# Side-chain substitutions in a minibinder against an archaeal GYD family protein

The binder covers a surface of an archaeal GYD family protein where a helix runs beside an exposed strand edge. The helix presents a hydrophobic patch with charged residues at either end. The 67-residue minibinder pairs its first strand with that edge and lays its second strand and its helix against the patch.

Target sequence: MPVYVILGRYTQEGVAKIKTSPEKREAAQKVFESIGGALKDFYHTLGQHDFVAVCEAPDEEAMMKALLIIARKGEVRTETLTAIPADKGAEILKDLP

Starting binder sequence: EEKLIGEVTFRLENGERIDVYFYEKGGELTVVVEADGDIYYFEATDEDELDEVIDEILEIVRRYKNR

The predicted pose of the binder on its target:
Amino acid sequence: MPVYVILGRYTQEGVAKIKTSPEKREAAQKVFESIGGALKDFYHTLGQHDFVAVCEAPDEEAMMKALLIIARKGEVRTETLTAIPADKGAEILKDLP
Amino acid sequence: EEKLIGEVTFRLENGERIDVYFYEKGGELTVVVEADGDIYYFEATDEDELDEVIDEILEIVRRYKNR
């Protein structure tokens, strides 16, 4: 199943509600499950981003749906990266000149 | 006086970038989609209208995914 990395920052509203973060993670996990995916890992981060999440989704359309359902709550701003698992990345790298 | 309350940045496998911005003004939501220089505007005043907007955005994603 395709893997994605989400880089996130809280909005002003999201920061104000930071104590509900565990409940929000559980809600996000259910959103990903509803589109046939999974929330695999979640990390609070220090620096330019406030959190990093690793997730799976069956395709880009499903991934975008999950992102929009989460974003409409007005608590987060996200940038999503398509991720290549390390073993697959090693194979692609063998083909570089 | 609009307030940015949400943002999604996503790059499709074909290289197309889609940006979605959620703005709030006076209880009304404006959603702006930017893809390949094209800009789409949507408005929603309740959850049912917002669900319809999300479906419209997914149609935009399908269109750019297949290019």
């Amino acid at each position: 199943m395709p893997v994605y990395v989400i880089l996130g920052r809280y909005t002003q509203e999201g920061v104000a509600k930071i104590k509900t973060s565990p409940e929000k993670r559980e809600a996000a996990q259910k959103v990903f499950e509803s589109i046939g995916g999974a929330l695999k890992d979640f990390y609070h981060t220090l620096g330019q981003h406030d959190f990093v999440a690793v997730c799976e989704a069956p395709d880009e359309e499903a991934m975008m749906k999950a992102l929009l359902i989460i974003a409409r709550k007005g608590e987060v701003r996200t940038e999503t990266l398509t991720a290549i698992p390390a073993d697959k990345g090693a194979e692609i790298l063998k083909d570089l000149p | 006086e609009e307030k940015l309350i949400g943002e999604v940045t996503f790059r499709l496998e074909n290289g197309e970038r889609i940006d979605v911005y959620f703005y709030e003004k006076g209880g009304e939501l404006t959603v702006v989609v930017e893809a390949d220089g094209d800009i789409y505007y949507f408005e929603a005043t309740d959850e049912d209208e917002l669900d319809e907007v999300i479906d419209e955005i997914l149609e935009i994603v399908r269109r750019y995914k297949n290019r």

Every structure here, and every gain, loss or lack of change, is computed rather than measured. Each candidate is compared with its parent, the best design up to that point. Substitutions are made together, so explanations are inferences. Residues belong to the binder unless marked as the target's.

## V8->I, F10->L and K65->A

This candidate ranks level with the starting design, which remains the parent. On the first strand, I8 extends the valine's contact with target L67 to M64, L68 and A71. L10 keeps target M64 and T80 but gives up the rest of the phenylalanine's broad footprint, so the two changes may offset each other. Helix position 65 only grazes the target with either side chain.

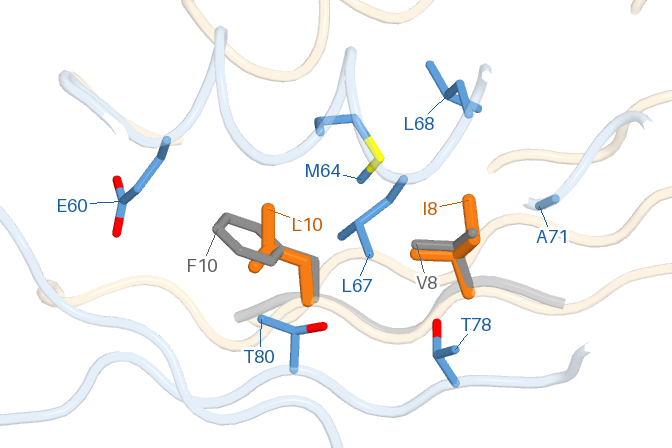
F10->L and V8->I near target M64, L67, L68, A71 and T80, with old side chains gray, new ones orange and target residues blue. Only one of the repeated predictions is pictured each time, with dashes for its possible hydrogen bonds; a bond that most other predictions lack is treated as absent in the text.

## E13->V, E47->K and K65->E

Computed binding goes down. Loop residue V13 removes a negative charge near target E60, but E65 introduces one beside target E60 and E61. In the helix, K47 loses the glutamate's salt bridge to target R72. Both charge reversals plausibly oppose the local target charge.

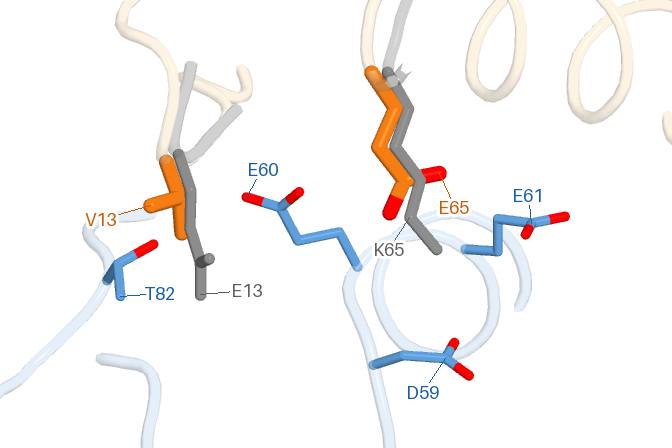
E13->V and K65->E near target D59, E60 and E61.

## L4->W, E47->W and L58->W

The three tryptophans underperform heavily in silico. W4 gains contact with target T11 and R77, while W47 trades the R72 salt bridge for packing. Helix residue W58 moves from target M64 and K65 to E60 and E61, suggesting that its ring does not fit the leucine's site.

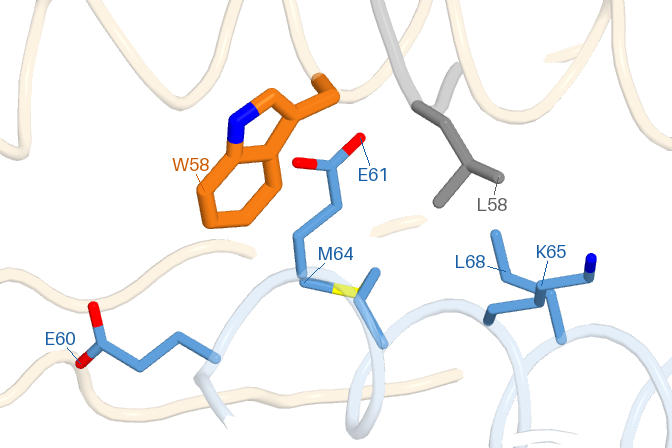
L58->W near target E60, E61, M64 and K65.

## L4->I, L12->S and V20->M

The candidate ranks far lower. Position 4 has little contact to lose, but S12, at the end of the first strand, gives up the leucine's packing against target E60. On the second strand, M20 adds target M64 to its L68 contact, while I54 loses target R72, perhaps through crowding.

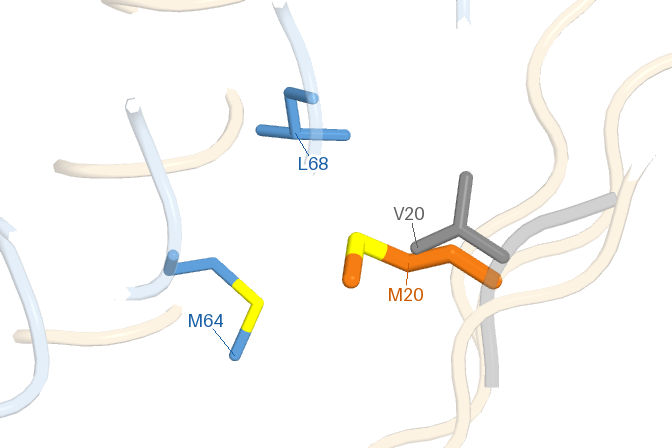
V20->M with target M64 and L68.

## F10->L, R11->N and D55->E

This combination outperforms the parent in silico and replaces it. Where R11 only brushes the target, N11 hydrogen-bonds to target E79, T80 and T82, extending the strand pairing. The longer E55 reaches from the helix to form a salt bridge with target K65. L10 again has a reduced footprint; its earlier neutral showing suggests that the new polar contacts contribute.

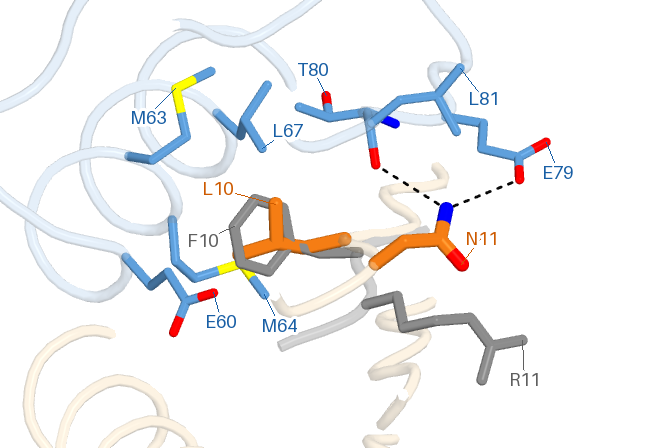
F10->L and R11->N near target M64, E79, T80 and L81.

## I57->M, L58->Y and K65->N

The modelled interaction gets much weaker. M57 adds target M64 to its L68 contact, but Y58, like the earlier tryptophan, leaves target M64 and K65. N65 replaces a salt bridge to target E61 with hydrogen bonds, and R62 also loses its bridge, leaving this acidic region less well compensated.

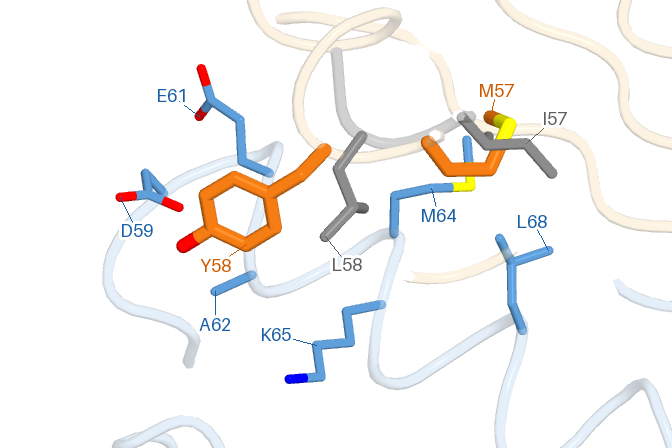
L58->Y and I57->M near target E61, M64, K65 and L68.

## E7->S, L12->Y and R62->I

These substitutions are computed to be strongly unfavorable. S7 retains backbone pairing with target T78 but appears too short to lie against R77. I62 still touches target E61 but cannot form the arginine's salt bridge. Y12 keeps contact with target E60, although neighboring E13 loses its backbone hydrogen bond there.

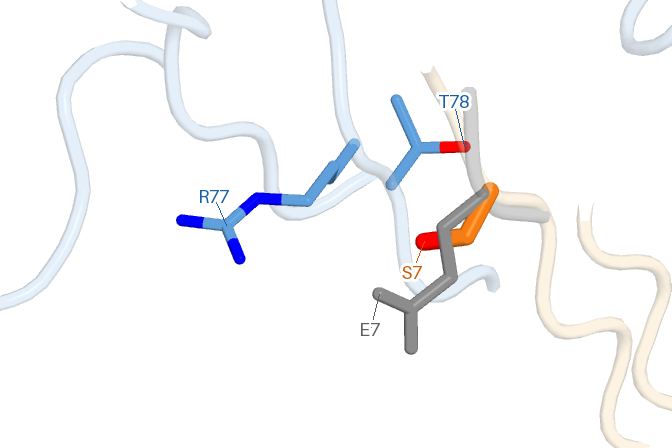
E7->S with target R77 and T78.

## V8->Y, F22->I and E47->D

Computed binding falls sharply. Y8 leaves target L67 for A71 and T78 and hydrogen-bonds to the V76 backbone. On the second strand, I22 loses the phenylalanine's packing on target L68 and R72. D47 keeps its charge but loses the R72 salt bridge, so length probably matters here too.

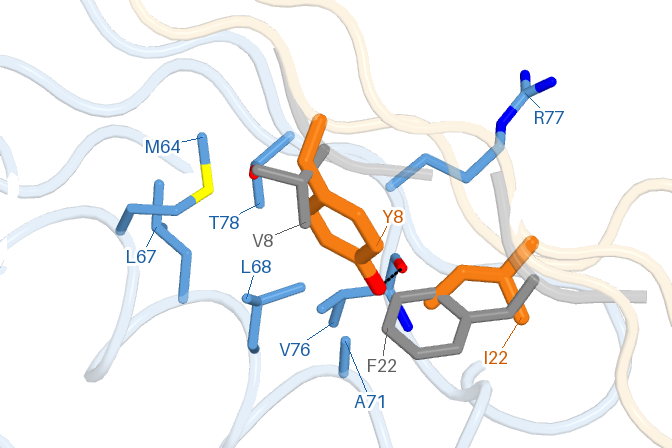
V8->Y and F22->I near target L67, L68, A71, V76 and T78.

## T9->H, E13->A and R62->K

The candidate ranks higher and becomes the parent. The substituted residues' contacts do not explain why: H9 preserves pairing with target T78 and T80, A13 keeps the backbone bond to E60, and K62 touches E61 without the former salt bridge. The benefit may be indirect, as R17 gains a salt bridge to target E79 and V8 reaches L68.

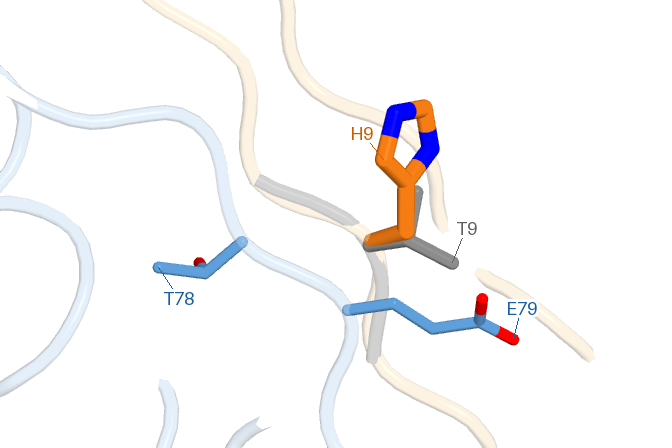
T9->H with target T78 and E79.

## H9->Y, V20->F, L50->A and K62->M

In silico, this set underperforms by a wide margin, although all four positions keep their target partners. Nearby, V8 loses target M64 and L68, and I18 loses M64. The bulky F20, lying on those same target residues, may displace its neighbors.

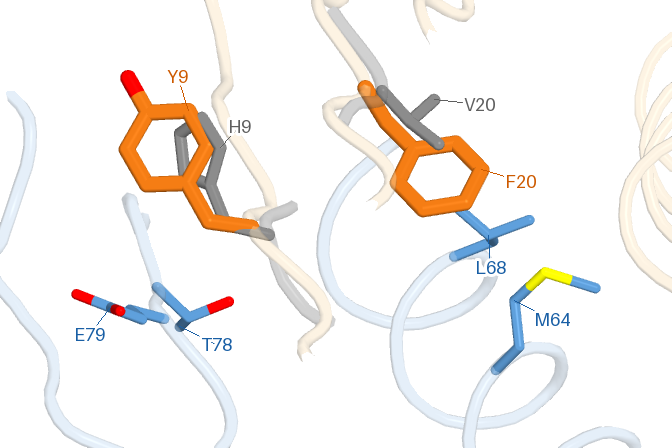
H9->Y and V20->F near target M64, L68, T78 and E79.

## E7->N, L10->F, I57->W and V61->I

The modelled interaction weakens markedly. N7 loses the salt bridge to target R77. F10 recovers its broad footprint and W57 adds target M64, while helix residue I61 keeps M64 but loses E60 and E61. I18 and V20 both lose target M64, suggesting that the larger side chains compete for it.

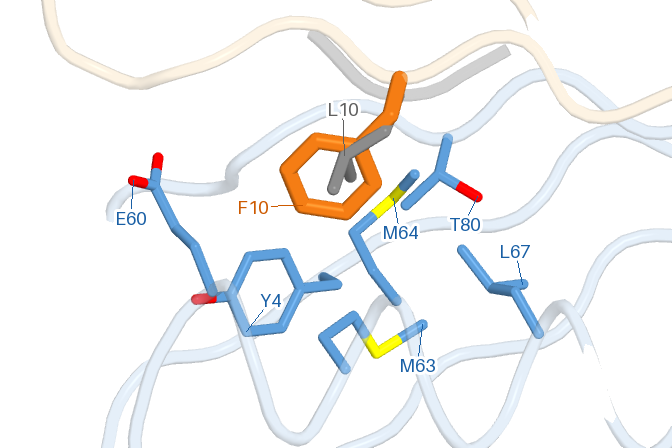
L10->F with target Y4, E60, M63, M64, L67 and T80.

## E7->L, L12->F and L58->R

This candidate ranks well below the parent. L7 lies against target R77 but cannot pair with its charge. F12 still touches target E60, while A13 loses its backbone bond, echoing the tyrosine variant. R58 gives up target M64 and places a positive charge beside target K65.

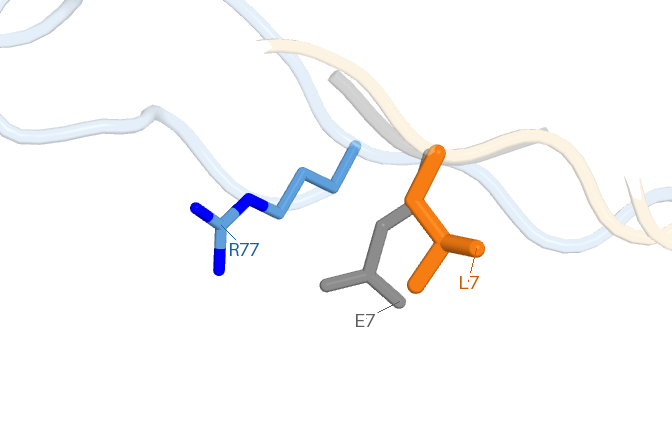
E7->L beside target R77.

## L4->A, L50->F and E55->K

Computed binding is essentially unchanged, and the parent stays. A4 gains a backbone hydrogen bond to target R77, and helix residue F50 adds target L68 to its R72 contact. K55 loses the salt bridge to target K65, which is either dispensable or offset by these gains.

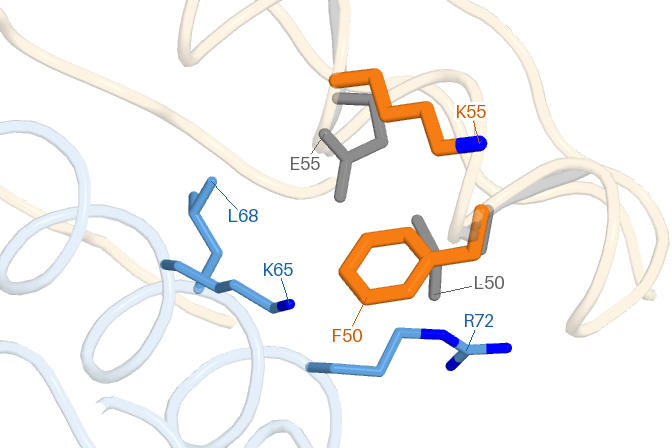
L50->F and E55->K near target K65, L68 and R72.

## I5->E, G6->D and V61->E

The added acids are computed to be highly unfavorable. E5, replacing a peripheral isoleucine, approaches the like charge of target E13. D6 presses a carboxylate against target A71 and G74, which the glycine left largely free. E61 of the binder loses the valine's contact with target M64 and sits near acidic target E60.

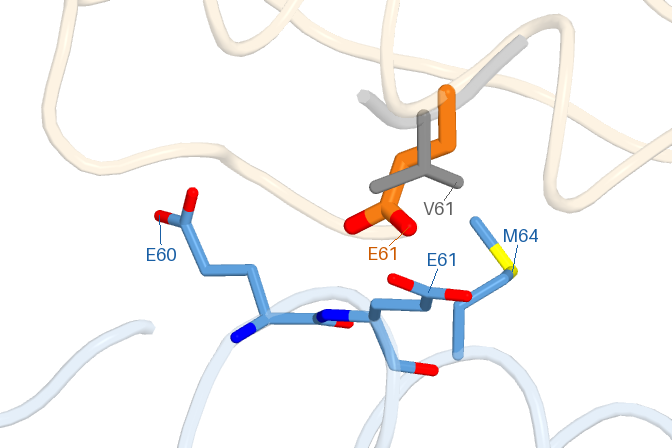
V61->E with target E60, E61 and M64.

## N11->M, A13->L, I18->M and V20->I

The candidate underperforms in silico. M18 and I20 keep their hydrophobic partners, and L13 adds packing on target E60. M11, however, loses the asparagine's hydrogen bonds to target E79, T80 and T82 and its contact with L81, the likeliest cost.

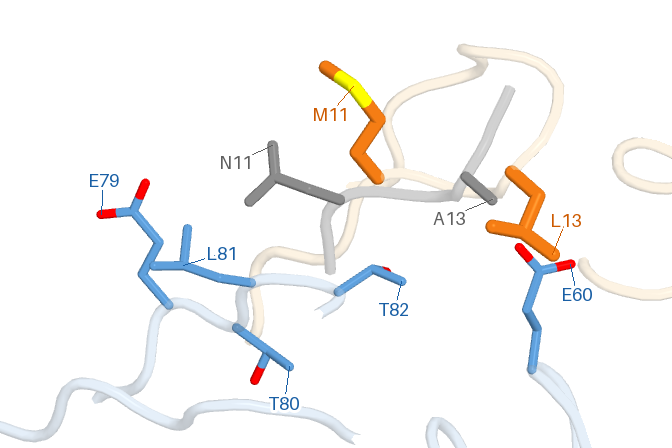
N11->M and A13->L near target E60, E79, T80, L81 and T82.

## V8->N, L12->R, I54->Y and I57->V

Computed binding goes down steeply. Polar N8 keeps target L67 but loses M64 and L68, apparently a poor match for the hydrophobic patch. R12 gains a salt bridge to target E60, Y54 bonds to the L68 backbone and V57 adds M64, but E55 and K65 lose their salt bridges to the target.

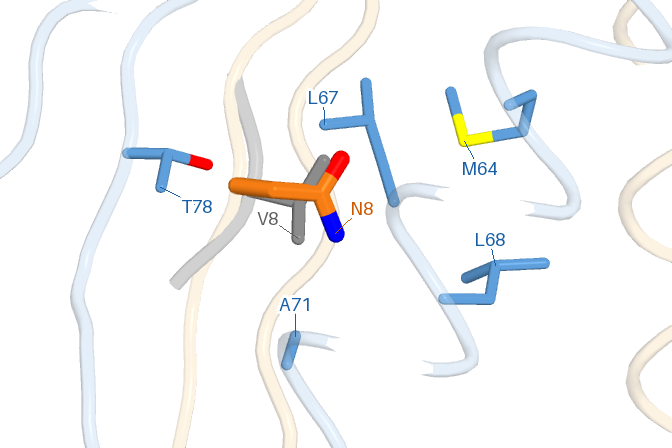
V8->N near target M64, L67 and L68.

## E7->S, V8->Y, E47->Q and V61->Y

This combination ranks far lower, and its placement on the target is too uncertain to assign contacts. It removes the acids that pair with target R77 and R72 and puts tyrosines at two compact valine sites, any of which could contribute.

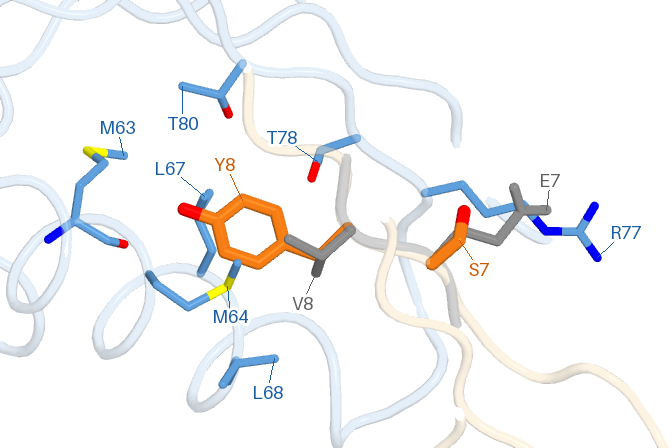
V8->Y and E7->S laid onto the parent's pose, near target M64, L67, L68 and R77.

## G6->S, V8->I, F22->L and L50->V

The modelled interaction gets stronger, and these substitutions are retained. S6 packs against target A71 and hydrogen-bonds to the V76 backbone, tying down the strand where glycine scarcely touches. I8 adds target A71, L22 shifts from target L68 to A71 while keeping R72, and V50 stays on R72. Closer packing around A71 may outweigh the lost salt bridges of E7 and E55, though I8 also appears in a neutral candidate.

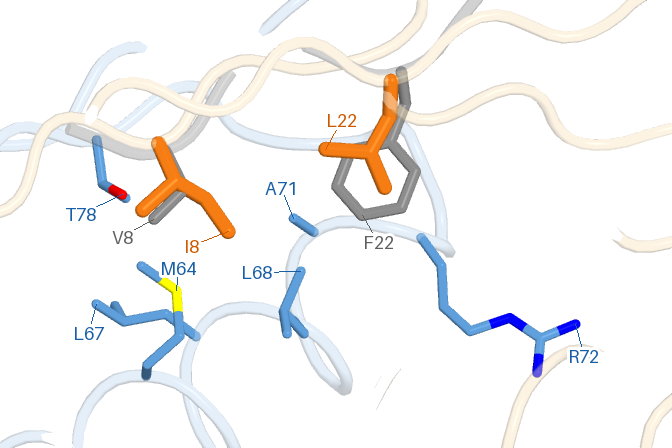
V8->I and F22->L near target M64, L67, L68, A71 and R72.

## The final design and what the target favors

The last candidate is the best overall, ranking far above the start with a confidently predicted interface. It carries G6->S, V8->I, T9->H, F10->L, R11->N, E13->A, F22->L, L50->V, D55->E and R62->K.

Final binder sequence: EEKLISEIHLNLANGERIDVYLYEKGGELTVVVEADGDIYYFEATDEDEVDEVIEEILEIVKRYKNR

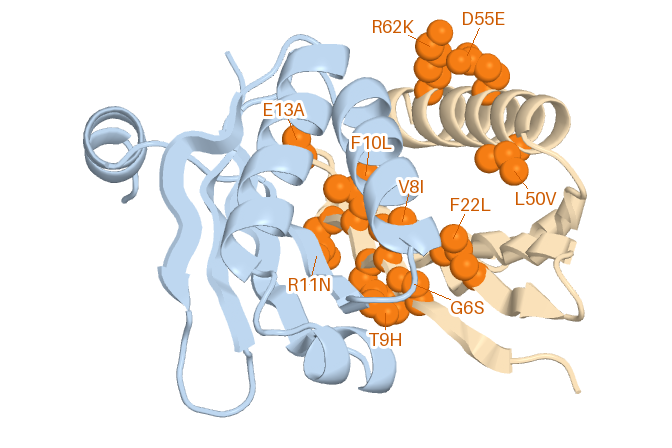
The final complex, with the target pale blue, the binder pale orange and side chains that differ from the start as orange spheres.

Although no substitution is tested alone, the predictions favor a first strand paired along target V76 to T82, with small polar serine at position 6 and hydrogen-bonding asparagine at 11. Over target M64, L67, L68 and A71, they favor moderately sized aliphatic residues at binder positions 8, 10, 18, 20, 22, 54, 57, 58 and 61, with leucine at 12 against target E60. At the margins, they favor glutamates at 7 and 47, facing target R77 and R72, and basic residues at 62 and 65 near target E61.

They disfavor combinations that put aromatic rings at 8, 12, 20, 54, 57, 58 or 61, polar groups in the hydrophobic patch, or new acids near target E60 and E61. The modelled interface appears to benefit more from side chains that fit together than from any one enlarging its own footprint.